# Reshaping a minibinder against a SET domain methyltransferase

The starting design is a 63-residue minibinder, an N-terminal loop followed by two helices. Its loop lies across the target's surface loops, while its helices rest against a target helix. That target is a SET domain-containing protein-lysine N-methyltransferase from Pseudomonadota. All structures and binding changes here are computational predictions, not experimental observations.

Target sequence: MNHTLYPRSFLDRCKPSGEALRQLPSRSALTKRTTEECGVGIYARRPFHRGELIGSFLALEINEVNQHSLQRAPGDYLYDPYFVGYLLHSCDPNVVLDMHQQTVYCLRNIAAGEPLMMDYASTEDSLFRQFPCACGAPNCRQWVTGRAEPVNSEGWLFLTGQLIAPPAGILPAASN

Starting binder: MESFNYKHGGKFSKKQKAYWEIIEVFAPLIERFKENGLSDEKIEEIAKLLAKYARELVEELFK

Predicted starting complex, target first:
């Protein structure tokens, strides 16, 4: 039978508690998958119901952001290249993370084959790289930032060219 | 390990992807002008021109 998403070497480095170990997601429930449109994401192999604990996640502590890190607190980042580091973004997410407890909960029903999607602004003050979004949600922000940073120059140009009027003053000041 | 890709569960059109690729090239120019001390008003004018040209380039590519 399939084991967890994590290889033995990562388990040995993280040394999870017995409870965390029992709550790790199995490969029968989740899979890491690549698509042309979205790149690498984590996909459900079975349904999940709203409120369900999808699982615990493991991570190494790191001091700087990268493409796959998640912020636990300012200056305090977790790196998980097997599970939560590859969650996709949605402005209407279907999962939420507890970065202190290192758990993932289902926010709304997820069908088999559907990607797990979090709101990156729910954890990140600043993103490694801001990016455009076409998640299709009614509340889609079109351009995704962390929760504590302004839209950058790339984002301003993106929004302007999509014929979406960016808010006045979203460009950083010239001196800063 | 993983290539830098879109990070959401939706789809961009081919034109939107092309536009973002062009903007990725143009955005560093905005940063250089800010570093060179151009006023916010001038930066905004230039940014509007670059966005306009990016749209026109996309339309030309898809003729």

In the binder's loop, K7 makes a backbone hydrogen bond with target H89, while H8 and F12 lie against target C133 and A134. On the first helix, Y19, W20 and I23 together cover target L157 and F158, and binder E24 forms a salt bridge with target R129. The second helix sets A47 and A51 against target W156 and T160.

Each variant is built on, and compared with, the best design so far, called the reference.

## 1. H8->F

The predicted verdict on H8->F is an impaired binder. Histidine rests on target C133 and A134, whereas phenylalanine leaves both for C38. A bulky, wholly nonpolar ring may fit poorly among these loops. The reference stands.

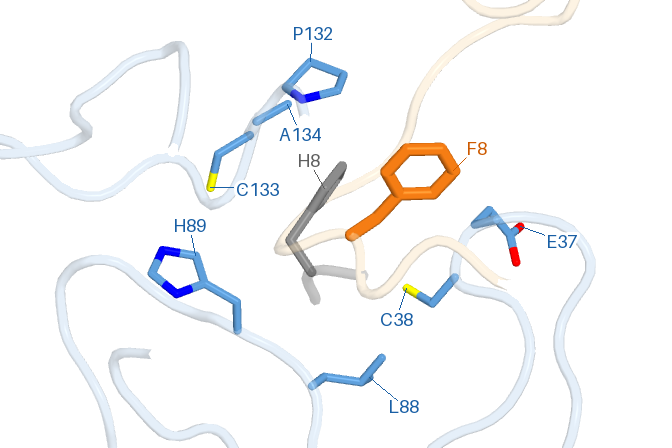
H8->F near target C38, C133 and A134, with the old side chain gray, the new one orange and target residues blue. Dashes in these pictures mark polar contacts in a single prediction; the text goes by what most predictions agree on, which may be fewer bonds.

## 2. F12->L, L38->E, I43->V

Together, F12->L, L38->E and I43->V are computed to be roughly affinity-neutral. Leucine 12 keeps target P132 but gives up C133 and A134. Binder position 38 has no lasting contact in either form, and position 43 only grazes the target. The set is not adopted.

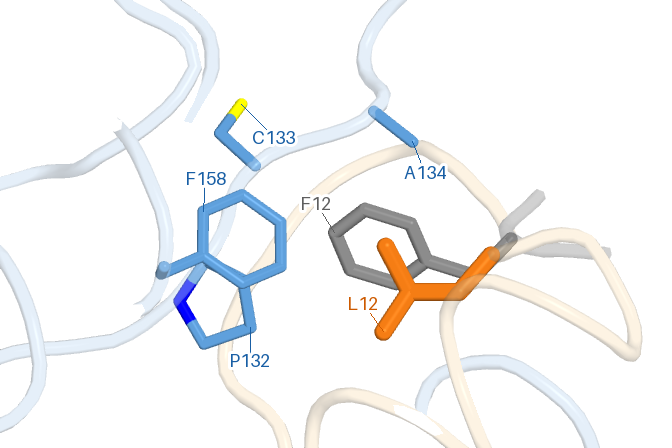
F12->L beside target P132, C133 and A134.

## 3. F12->L

With F12->L alone, predicted affinity rises. Leucine again retains only target P132, while binder W20 gains packing against target E154 and binder A27 against target S153. The smaller hydrophobic side chain may let the first helix settle better. Its two earlier companions apparently cancelled the benefit, though the contacts don't show how. This becomes the reference.

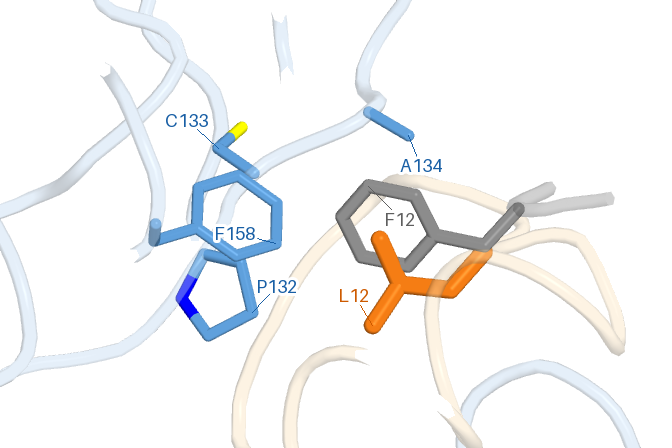
F12->L with target P132, C133, A134 and F158.

## 4. A47->E

A47->E falls in the severely compromised class for modelled affinity. Alanine sits against target W156; glutamate meets L157 instead, the binder shifts, and its E44 and K48 also lose W156. A longer, charged side chain probably cannot nestle against this hydrophobic patch. Alanine stays.

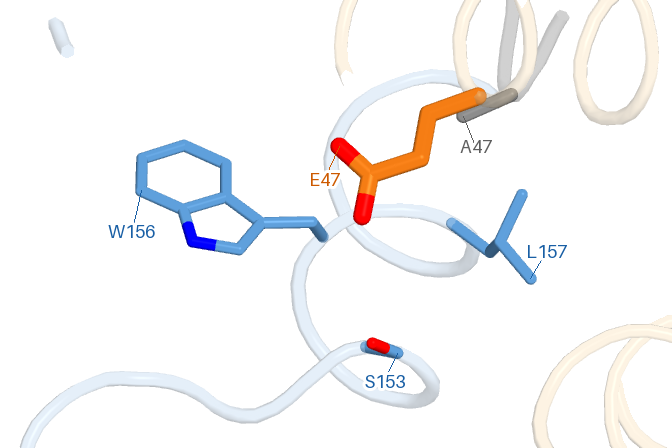
A47->E beside target S153, W156 and L157.

## 5. K11->R, E24->Y, E44->W

For K11->R, E24->Y and E44->W, the prediction is a greatly impaired binder. Position 11 leaves target E37 to hydrogen-bond with the backbone of A134 and C135. Tyrosine 24 touches target R129 but cannot form the salt bridge, and tryptophan 44 keeps target W156 while adding P166. The binder moves and loses its backbone bond to target H89. No single change can be blamed, and none is kept.

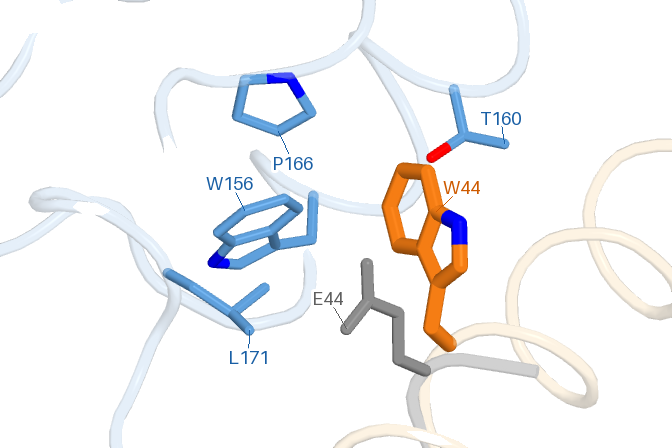
E44->W near target W156 and P166.

## 6. Y19->V

Y19->V is predicted to be strongly affinity-reducing. Tyrosine covers target L157, F158 and G161 and hydrogen-bonds to the backbone there. With valine, the binder cannot be placed reliably. This short, beta-branched residue may lack the reach for that surface, and it is also a weak helix former. The change is dropped.

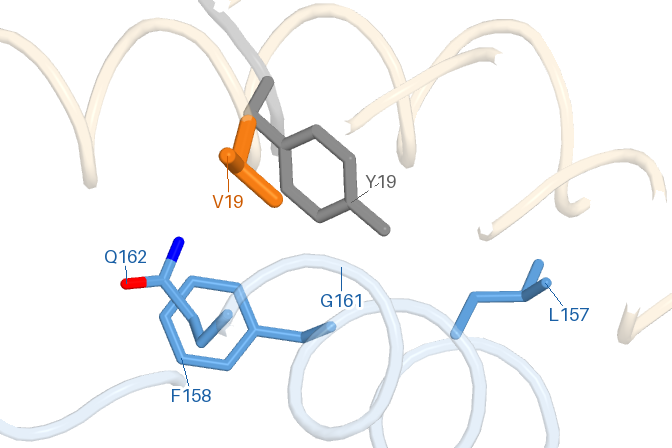
Y19->V with target L157, F158 and G161.

## 7. E31->L, E44->I, A51->I

With E31->L, E44->I and A51->I, expected affinity falls sharply. In the reference, binder E31 hydrogen-bonds to target S153, while E44 and A51 touch target W156 and T160. Leucine cannot make that bond, and isoleucine might crowd position 51, but the variant yields no trustworthy arrangement in which to check either idea. The reference holds.

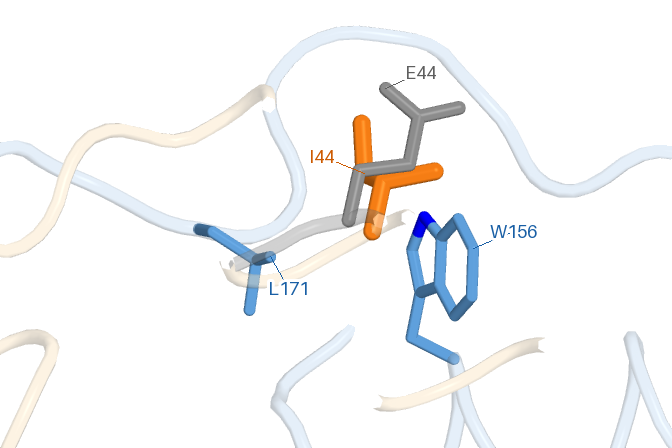
E44->I near target W156 and L171, with the variant overlaid on the reference pose.

## 8. H8->S

The computed affinity class for H8->S is improved. Histidine, which now leans on target F131, gives way to a serine against target C133. Nearby, binder Y6 gains contact with target P132 and a hydrogen bond to the backbone of A134. Unlike phenylalanine, a small polar residue seems to let the loop tuck in. S8 is carried forward.

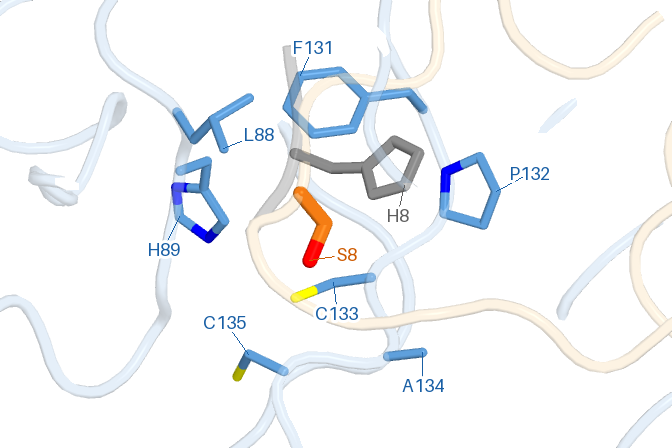
H8->S among target F131, P132, C133 and A134.

## 9. K7->P, Q16->R, I23->V

K7->P, Q16->R and I23->V give what is predicted to be an improved binder. Proline loses lysine's contacts with target Q67 but keeps Y120, F131 and the backbone bond to H89, and it may stiffen the loop. Where glutamine only skimmed the surface, the longer arginine hydrogen-bonds to target Q142 and Q162 and lies on F158. Valine 23 retains target L157 and F158 but releases E154. The credit cannot be divided, and all three enter the reference.

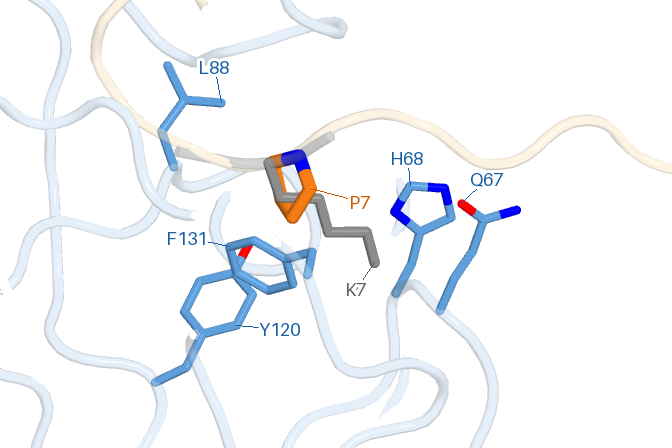
K7->P beside target Q67, Y120 and F131.

## 10. E35->K

E35->K is modelled as essentially affinity-neutral. Neither side chain holds a contact with the target, which probably explains why reversing the charge matters so little. E35 remains.

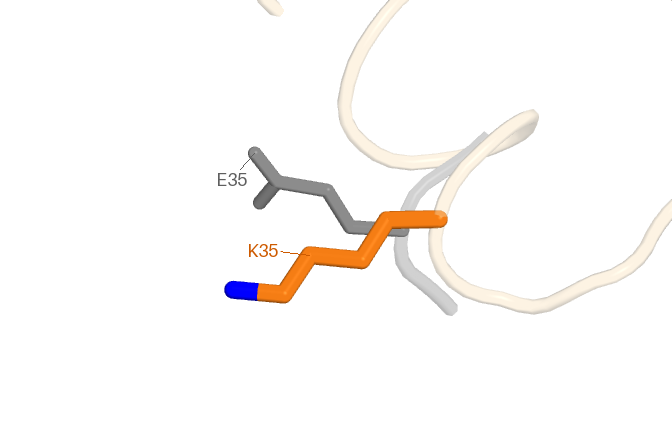
E35->K, with no target residue near enough to draw.

## 11. N5->T, E24->R, I30->V

With N5->T, E24->R and I30->V, predicted affinity stays about where it was. Threonine keeps target G39 and Q67 but loses V40 and H68, and valine still touches target S153. Arginine replaces the salt bridge to target R129 with a like-charge pairing, so that bridge appears dispensable, at least in this combination. The reference is unchanged.

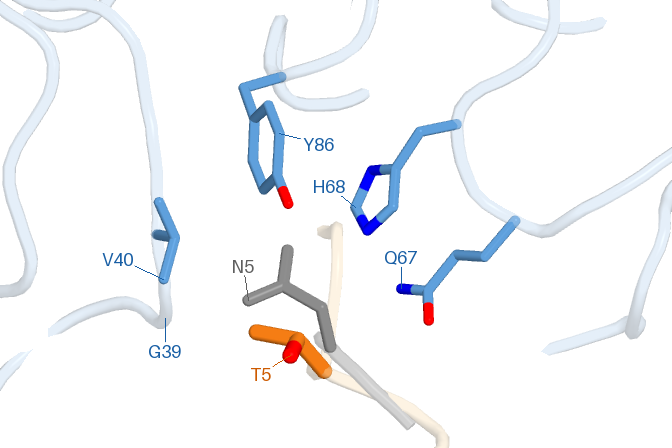
N5->T near target G39, V40, Q67 and H68.

## 12. G10->S

G10->S lands in the compromised class for predicted affinity. Glycine hardly reaches the target, whereas serine contacts target A134 and C135 and hydrogen-bonds to their backbone. However, binder S8 loses its own bond to A134, and binder F4 leaves target F131. The loop may need glycine's flexibility or lack of bulk, and G10 stays.

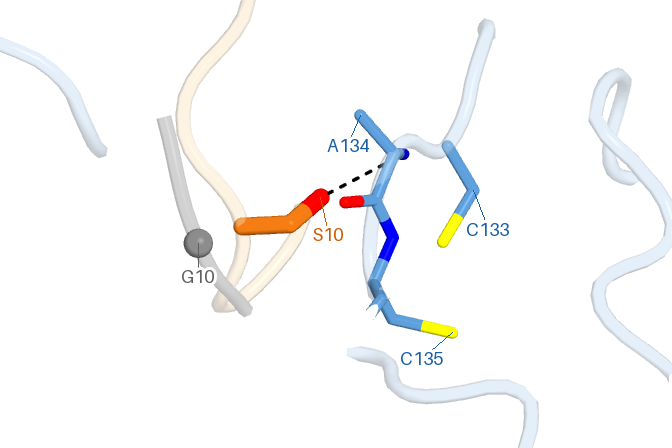
G10->S beside target C133, A134 and C135.

## 13. Y19->L

The computed verdict on Y19->L is an improved binder. Leucine gives up tyrosine's hydrogen bonds and its contact with target L157, but keeps F158 and G161 and adds Q162. Binder A51 now touches target L157. Set beside the valine result, this suggests that hydrophobic reach and a good helical fit matter more than the hydroxyl. L19 joins the reference.

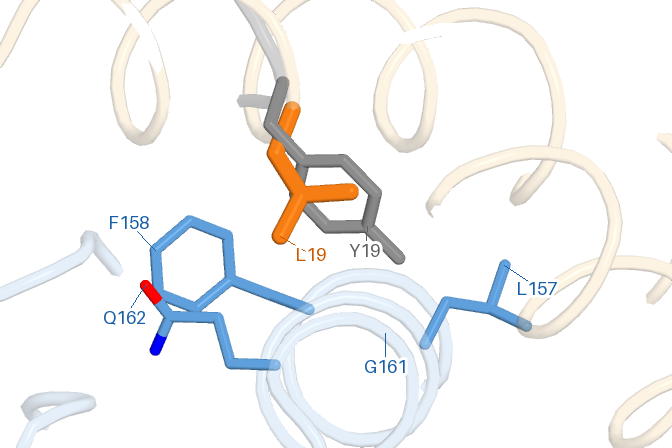
Y19->L with target L157, F158, G161 and Q162.

## 14. R16->N, A27->E, A47->Y

Combined, R16->N, A27->E and A47->Y are expected to be strongly affinity-reducing. Asparagine keeps target F158 and Q162 but loses arginine's bonds to Q142 and the C133 backbone. Glutamate 27 and tyrosine 47 both hydrogen-bond to target S153, which binder I30 and E31 let go, and the tyrosine spreads beyond target W156 to L157 and L171. Lost reach, crowding or both could be responsible. The set is discarded.

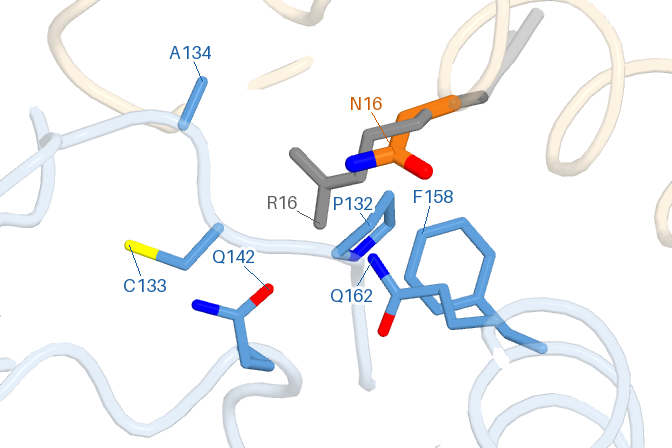
R16->N near target C133, Q142, F158 and Q162.

## 15. E24->D

With E24->D, modelled affinity holds roughly steady. The shorter acid preserves the salt bridge to target R129, and its closeness to the negatively charged target E154 has no evident net cost. E24 stays.

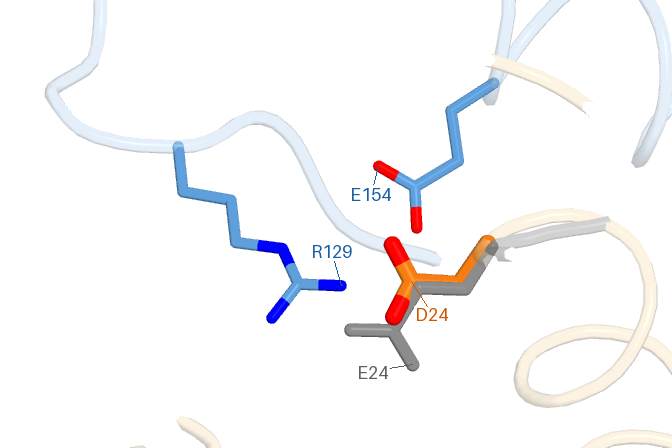
E24->D beside target R129 and E154.

## 16. K11->Y, K34->F, D40->L

For K11->Y, K34->F and D40->L, predicted affinity is heavily compromised. In the reference, the two lysines touch target E37 and A174 respectively, while binder D40 has no stable partner on the target. Three charges give way to more hydrophobic groups, but the variant's placement is too uncertain to reveal the cause. None is kept.

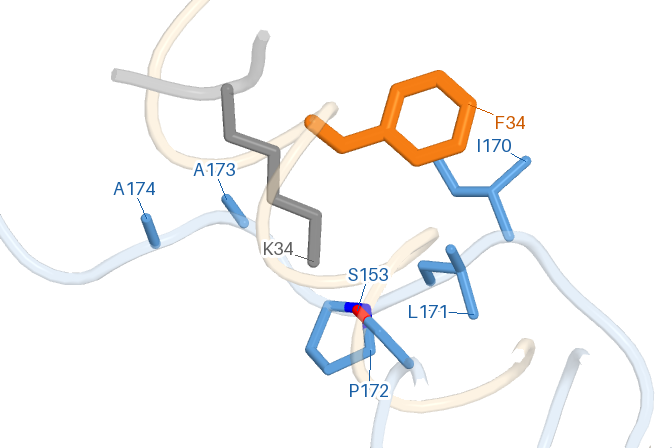
K34->F near target S153, P172 and A174, with the variant overlaid on the reference pose.

## The resulting design

The best design is variant 13, which carries K7->P, H8->S, F12->L, Q16->R, Y19->L and I23->V. It is predicted to bind far better than the start, with a confidently modelled interface.

Final binder: MESFNYPSGGKLSKKRKALWEIVEVFAPLIERFKENGLSDEKIEEIAKLLAKYARELVEELFK

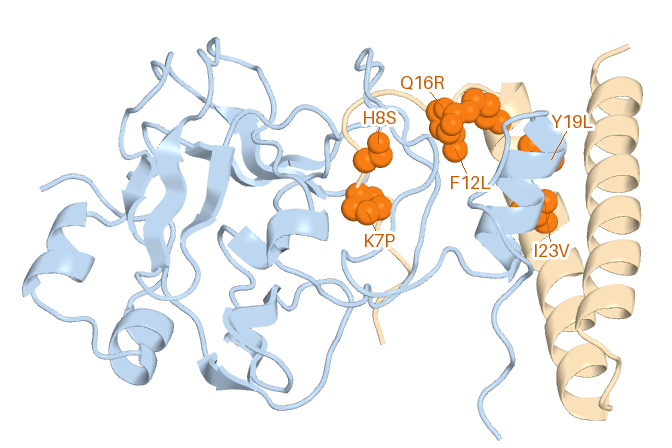
The final complex, with the target pale blue, the binder pale orange and side chains that differ from the start as orange spheres.

## What this target wants

The predictions favor a binder loop that lies close and hydrogen-bonds through its backbone to target G39, H89 and C135. Modest side chains suit it: serine over histidine or phenylalanine at 8, glycine over serine at 10, and leucine over phenylalanine at 12. Proline fits at 7, against target Y120 and F131.

On the first helix, they favor a hydrophobic cluster of L19, W20 and V23 around target F158, with a long hydrogen-bond donor at 16 reaching target Q142 and Q162. P7, R16 and V23 are supported only as a group, and W20 only by its contacts. Either acid serves at 24.

On the second helix, they favor keeping alanine at 47, against target W156. They argue against glutamate there and valine at 19, and against judging a change by its new hydrogen bonds alone, since neighboring residues may lose theirs.